# Interface mutations in a nanobody against a RimJ/RimL N-acetyltransferase

The starting design is a 119-residue nanobody (VHH) that has no reliably predicted position on its target, a RimJ/RimL family protein N-acetyltransferase from Actinomycetes. None of these binders has been made or assayed; all structures and outcomes are computed.

Target sequence: MSSEAVLRVVEPLRTERLVLRTLTPDDLDDVFAYAGRDDVIRYLPWPKRNRDEVAEHLARRLNTTLAADGDVIVLGIELPPSADDPSGRPRIIGDMTLVLSSVEHRQATIGWVLNPAYESKGYATEAASRVLTLAFDDLGSHRVVAELDPRNTASAALCARLGMRLEAHFVHSEIFKGEWGDLAVYAILDVEWNARNALDG

Starting design: QVQLVESGGGLVQPGGSLRLSCAASGFSLDFYDTYWVRQAPGKGPEWLSHMDDLGSYIKYTDSVKGRFTISRDNAKNTLYLQMNSLKPDDTAVYYCVAQLIFTPGLKYWGQGTQVTVSS

The two are predicted to dock like this:
Amino acid sequence: MSSEAVLRVVEPLRTERLVLRTLTPDDLDDVFAYAGRDDVIRYLPWPKRNRDEVAEHLARRLNTTLAADGDVIVLGIELPPSADDPSGRPRIIGDMTLVLSSVEHRQATIGWVLNPAYESKGYATEAASRVLTLAFDDLGSHRVVAELDPRNTASAALCARLGMRLEAHFVHSEIFKGEWGDLAVYAILDVEWNARNALDG
Amino acid sequence: QVQLVESGGGLVQPGGSLRLSCAASGFSLDFYDTYWVRQAPGKGPEWLSHMDDLGSYIKYTDSVKGRFTISRDNAKNTLYLQMNSLKPDDTAVYYCVAQLIFTPGLKYWGQGTQVTVSS
């Protein structure tokens, strides 16, 4: 029941090309552009949502604080004006999720979703790398996990690019959208992340 | 403390009804998909129903479809299972489960409540 924060993320986080920030209700159009698509949600644990449902979920994703087991923050992946987006304005092209899985055991979980129009440009890897740094350096995680449907080969490939190890593949471990589904567990330790960063610069 | 606590189980005659409750404390159900699962003696767990965090997506296993109804009251942080037309085969320990919408793994399980359907 302690409400004392372990991490608060109130300022935007920056990468080479991206800004990771708390979503706001004004981001609805950009979020709906990917969250309302069947192909985006195929391997995610929620159903297709209409615009009003996305707005409701967006209103609940404004939390900036991790304090207790199960707490979540969601950071929009903002692409500033760029050649990859002719609109000439900043755009939310996806989101990152960071879950405080266990305070006691220093475990965190990450997730992501990207607008398909912005795939294959390294954006998801860049955003996920920044969130891993946040988890290890600021949240103090020892181990960060990504859980995914092993049929989601794009997300499995992203885990590999982040240096995450496939630790488990559970067969028919859950019912997913009315069918038996598998669960793949990828993980990386703080010492492994630090070693990668020392080699890469 | 993070907890899910089931209640409302008991002994009921075939054809009867029960309403199970599952109260969450230490976290908000607002961000969780929820499930009911049961386990009969000597058998593995059986997933009965799934409801997303908005209550807009609901799926039932065939053996309970039409007889059981899952619902939630996020203001009371409580999940419900209405069970109608109960059969002796429904005898089991019933668990509620909450899964965080941002990860696919199961997160929290209740302690279970016994439902016994017999004359």

Residues are numbered sequentially along each chain, without an antibody scheme. Each round mutates the template, the best design so far, and is compared with it.

## Round 1: F102Y

Binder Phe102, in CDR3, has no assignable contacts because the starting pose is uncertain. Scoring of F102Y places its predicted binding above the starting design's, and the variant becomes the template. Tyr102 rests against target Trp46, His57, Val74 and Thr97. The ring probably suits this partly hydrophobic patch, while the added hydroxyl may suit its polar side.

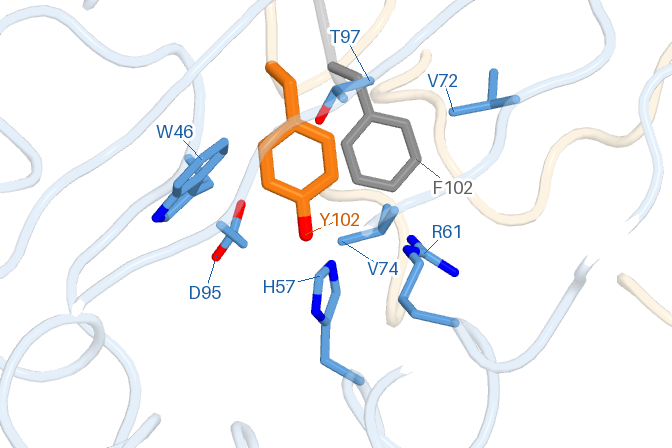
F102Y with target Trp46, His57, Val74 and Thr97; in close-ups the old side chain is gray, the new one orange and the target blue. In every panel, a dashed line is a polar contact in that particular model; a bond that most other predictions lack is treated as absent in the text.

## Round 2: T103Q+G105S

In CDR3, Thr103 lies against target Thr109, and Gly105 only grazes target Glu147 and Leu183. Following T103Q+G105S, predicted binding is enhanced, and both mutations are kept. Gln103 hydrogen-bonds to target Ser101 and Thr109, and Ser105 to target Glu147 through both backbone and side chain. Binder Tyr102 gains contact with target Val72, while binder Val2 leaves target Asp69. The added hydrogen bonds plausibly explain the gain, though neither mutation can be credited alone.

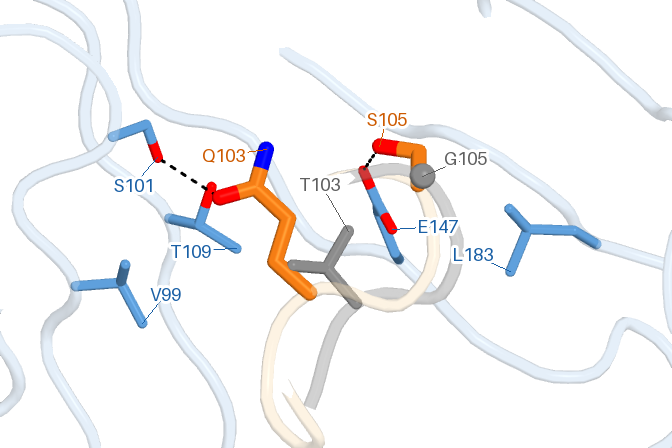
T103Q+G105S with target Ser101, Thr109 and Glu147, the old binder overlaid on the new pose.

## Round 3: L106R

Leu106 of CDR3 makes only marginal contact with target Gly70. Under L106R, interaction is predicted to be favoured, and the mutation joins the template. Arg106 lies along target Gly70 and Ser101 and hydrogen-bonds to the latter's backbone. Its length and polar tip probably allow a bond that leucine cannot form.

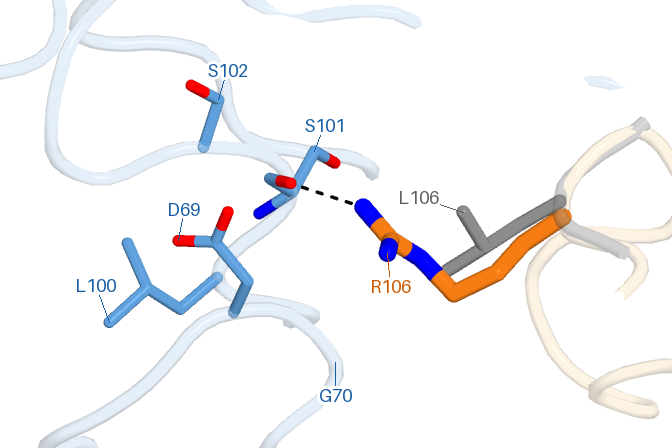
L106R with target Asp69, Gly70 and Ser101.

## Round 4: D53Y

Asp53 of CDR2 forms a salt bridge with target Arg49 and a hydrogen bond with target His57. Scoring of D53Y places its predicted binding below that of the template, which stands. Tyr53 hydrogen-bonds to both partners and also contacts target Arg60 and Arg61, but carries no charge. Among other shifts, binder Asp52 loses its own salt bridge to Arg49. The new contacts apparently do not repay the lost charge pairing.

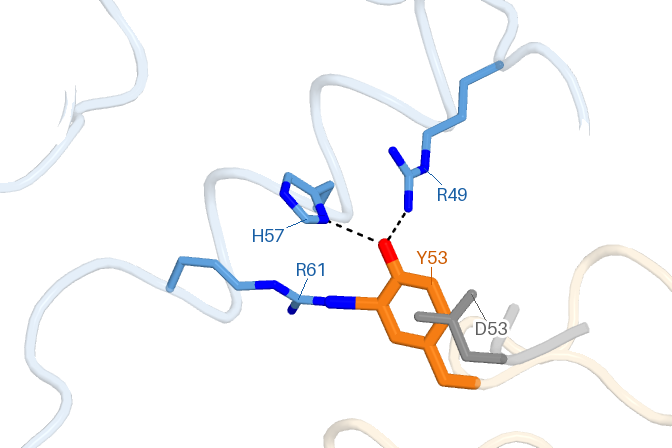
D53Y with target Arg49, His57 and Arg61.

## Round 5: P104G+S105H

In CDR3, Pro104 sits against target Glu147 and Leu183, and Ser105 hydrogen-bonds to that glutamate. Following P104G+S105H, predicted binding is greatly reduced, and both mutations are discarded. The variant cannot be placed reliably, so its contacts are unknown. Glycine may loosen the loop and histidine may crowd the serine's site, but their effects cannot be separated.

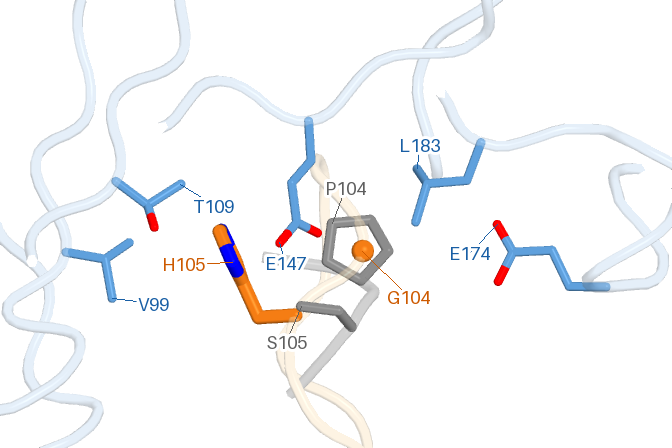
P104G+S105H with target Glu147 and Leu183, the variant overlaid on the earlier design's pose.

## Round 6: S56K

Ser56 of CDR2 just brushes target Glu53. Under S56K, interaction is expected to be essentially unaffected, and serine stays. Lys56 forms a salt bridge with target Glu56, and binder Tyr57 gains a hydrogen bond and packing with target Glu53. The cost of desolvating and ordering lysine may offset these additions.

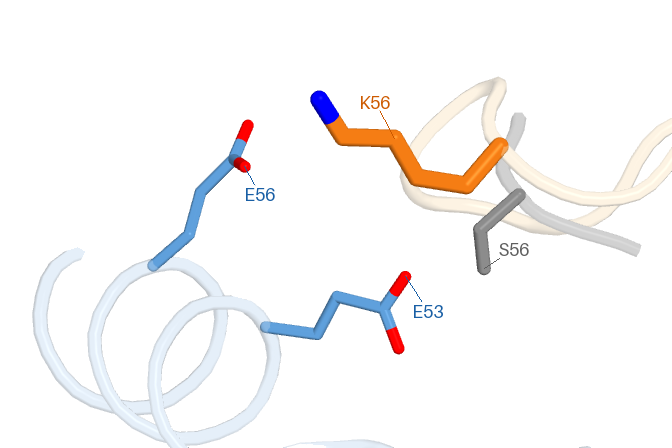
S56K with target Glu53 and Glu56.

## Round 7: Y57F

Tyr57 of CDR2 leans on target Pro47. Scoring of Y57F places its predicted binding about level with the template's, and it is not adopted. Phe57 keeps the proline contact; binder Ser56 gains packing with target Glu53, and binder Asp30 loses packing with target Arg60. The hydroxyl appears dispensable, with the ring doing the work.

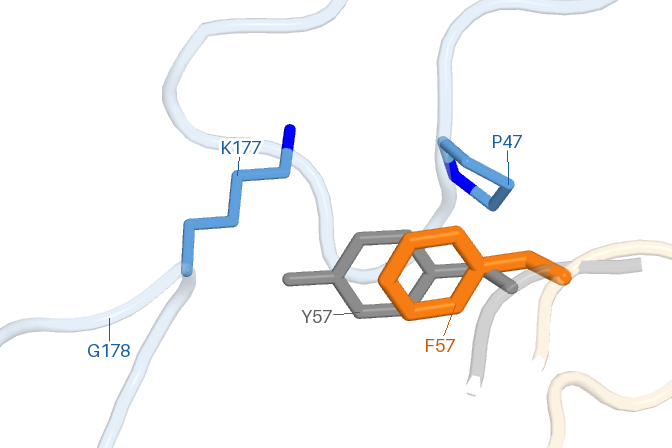
Y57F with target Pro47, Lys177 and Gly178.

## Round 8: Q103N+R106L

Binder Gln103 hydrogen-bonds to target Ser101 and Thr109, while binder Arg106 engages target Gly70 and Ser101. Following Q103N+R106L, computed binding is sharply reduced, and the template is retained. The shorter Asn103 keeps Thr109 and touches target Glu147 but misses Ser101. Leu106 finds no lasting partner, and binder Tyr102 loses target Val74. Releasing Ser101 from both positions is a likely cause; round 3 implicates the return to leucine, but asparagine's share is unknown.

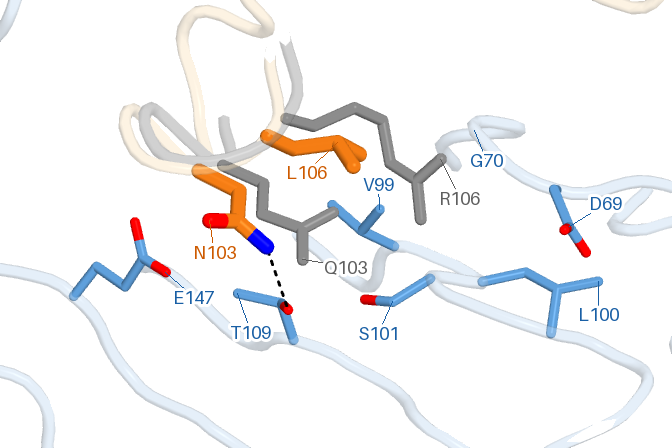
Q103N+R106L with target Gly70, Ser101, Thr109 and Glu147.

## Round 9: D52E

Asp52 of CDR2 contacts target Pro47 and forms a salt bridge with target Arg49. Under D52E, interaction is predicted to be disfavoured, so aspartate remains. Glu52 keeps both interactions, although binder Asp30 loses its packing against target Arg60. Since that loss is tolerated in round 7, the contacts do not explain the result.

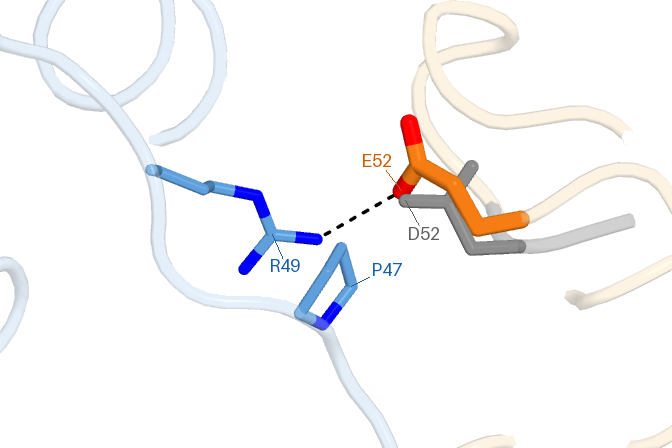
D52E with target Pro47 and Arg49.

## Round 10: D33N+Y57W

Asp33 of CDR1 scarcely reaches target Pro45, and binder Tyr57 rests on target Pro47. Scoring of D33N+Y57W places its predicted binding above the template's, and both mutations are carried forward. Asn33 hydrogen-bonds to the Pro45 backbone, and Trp57 spans target Pro47 and Lys177. Binder Tyr35 and Trp47 now meet target Ile175, the tyrosine also bonding to its backbone. An amide can donate a hydrogen bond where a carboxylate cannot, and an indole covers more surface; either or both may be responsible.

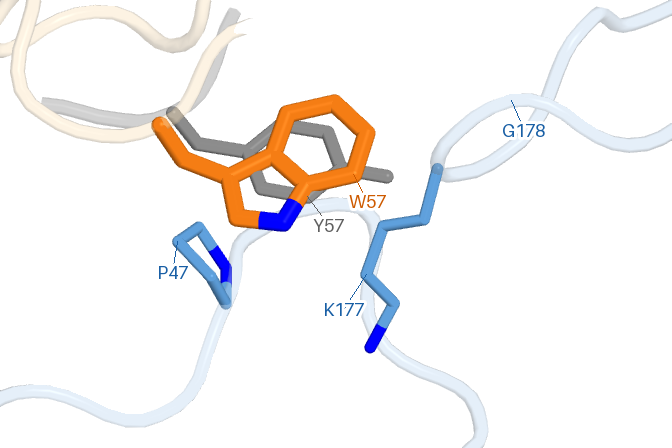
Y57W with target Pro47, Lys177 and Gly178.

## Round 11: Y102N

Binder Tyr102 is now seated against target Trp46, Val72, Val74 and Thr97. Following Y102N, modelled binding is greatly reduced, and tyrosine is kept. No dependable pose emerges for the variant. Together with round 1, this suggests that the site needs both aromatic bulk and a polar tip.

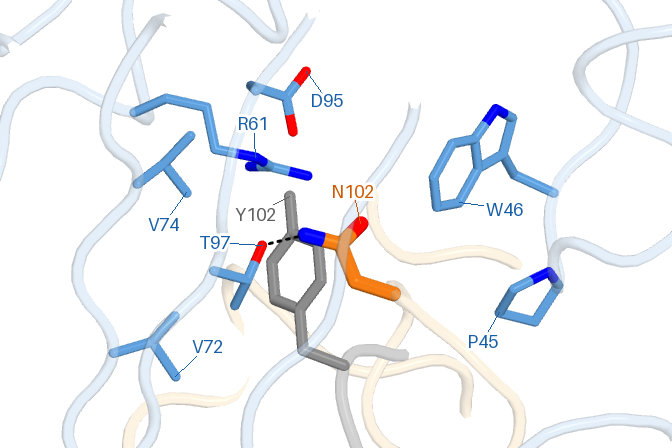
Y102N with target Trp46, Val72, Val74 and Thr97.

## Round 12: R106T

Binder Arg106 touches target Gly70 and hydrogen-bonds to the backbone of target Ser101. Under R106T, interaction is expected to be disfavoured, and the mutation is dropped. Thr106 makes no persistent contact, binder Ser56 loses a hydrogen bond to target Glu53, and binder Leu100 leaves target Val72. Like leucine, threonine probably lacks the reach to engage Ser101.

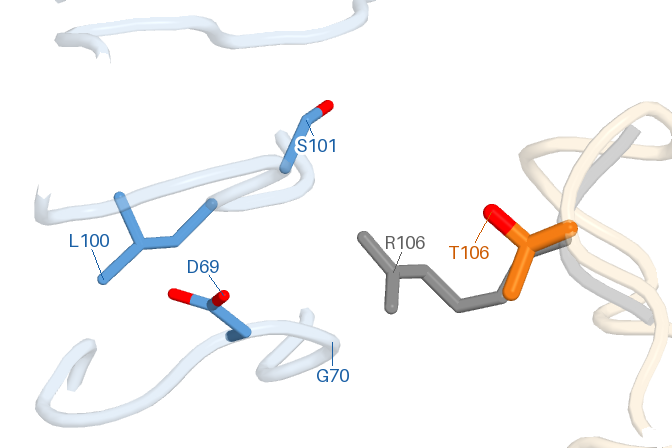
R106T with target Gly70 and Ser101.

## Round 13: S56T+L100H

Binder Ser56 hydrogen-bonds to target Glu53, and Leu100 of CDR3 lies against target Val72 and Val99. Scoring of S56T+L100H places its predicted binding roughly level with the template's, and neither mutation is kept. Thr56 hardly contacts Glu53, while His100 retains Val99 and trades Val72 for packing and a hydrogen bond to the backbone of target Gly70. Salt bridges to target Glu174 and Glu179 disappear, as does some packing against target Arg60. Gains and losses may cancel.

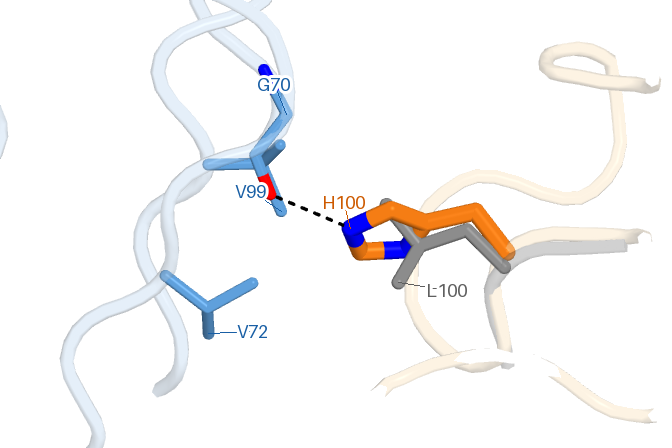
L100H with target Gly70, Val72 and Val99.

## Round 14: D30I

Asp30 of CDR1 rests against target Arg60 and hydrogen-bonds to it through the binder backbone. Following D30I, predicted binding is essentially unaltered, and the template stands. Ile30 preserves both contacts, which suggests that neither depends on a negative charge.

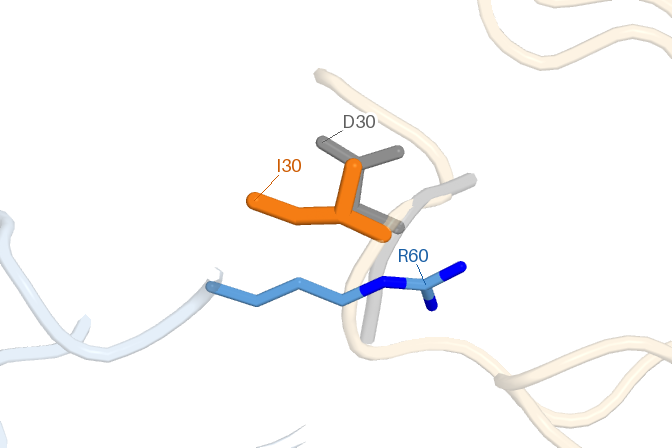
D30I with target Arg60.

## Round 15: I58S

Ile58 of CDR2 has no consistent partner on the target. Under I58S, interaction is predicted to be largely unaffected, and isoleucine stays. Ser58 likewise has no partner, although binder Ser56 gains a hydrogen bond to target Arg49 and binder Phe31 leaves target Arg61. The position probably lies outside the interface.

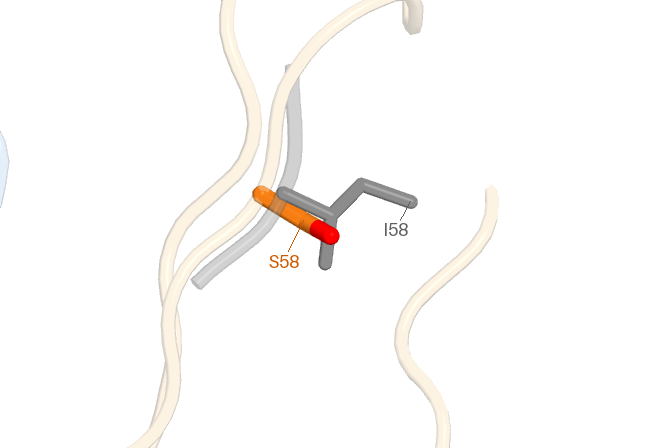
I58S, with no target residue near enough to be drawn.

## The final design and what the target favours

The best design is that of round 10, carrying D33N+Y57W+F102Y+T103Q+G105S+L106R. Its predicted binding is far better than the starting design's, and its interface is modelled with confidence.

Final design: QVQLVESGGGLVQPGGSLRLSCAASGFSLDFYNTYWVRQAPGKGPEWLSHMDDLGSWIKYTDSVKGRFTISRDNAKNTLYLQMNSLKPDDTAVYYCVAQLIYQPSRKYWGQGTQVTVSS

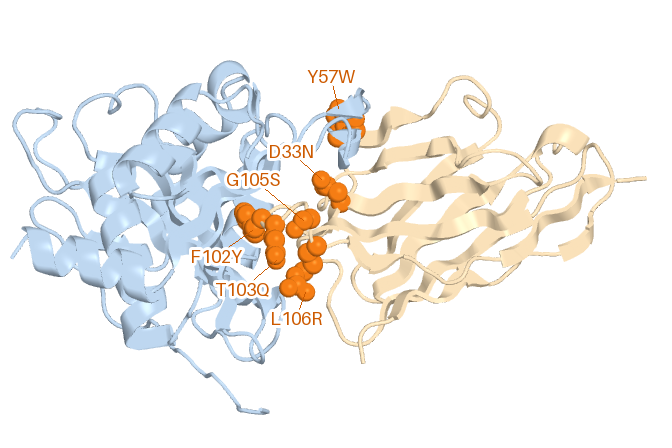
The final complex, with the target pale blue, the binder pale orange and side chains that differ from the start as orange spheres.

The predictions favour a CDR3 anchored by tyrosine at position 102, against target Trp46, Val72, Val74 and Thr97. Around it they favour Gln103 beside target Thr109, Pro104 and Ser105 at target Glu147, and a long hydrogen-bond donor, Arg106, reaching the backbone of target Ser101.

In CDR2, they favour aspartates at 52 and 53 paired with target Arg49. Binder Trp57, over target Pro47 and Lys177, is favoured in combination with Asn33, a neutral donor to the backbone of target Pro45. Binder positions 30, 56 and 58 tolerate the substitutions tried, as does 100 within a double mutant, and an extra salt bridge does not by itself improve predicted binding.

The predictions argue against removing the ring at 102, shortening Arg106, lengthening Asp52, exchanging Asp53 for a bulky neutral residue, or replacing Pro104 and Ser105 together with glycine and histidine.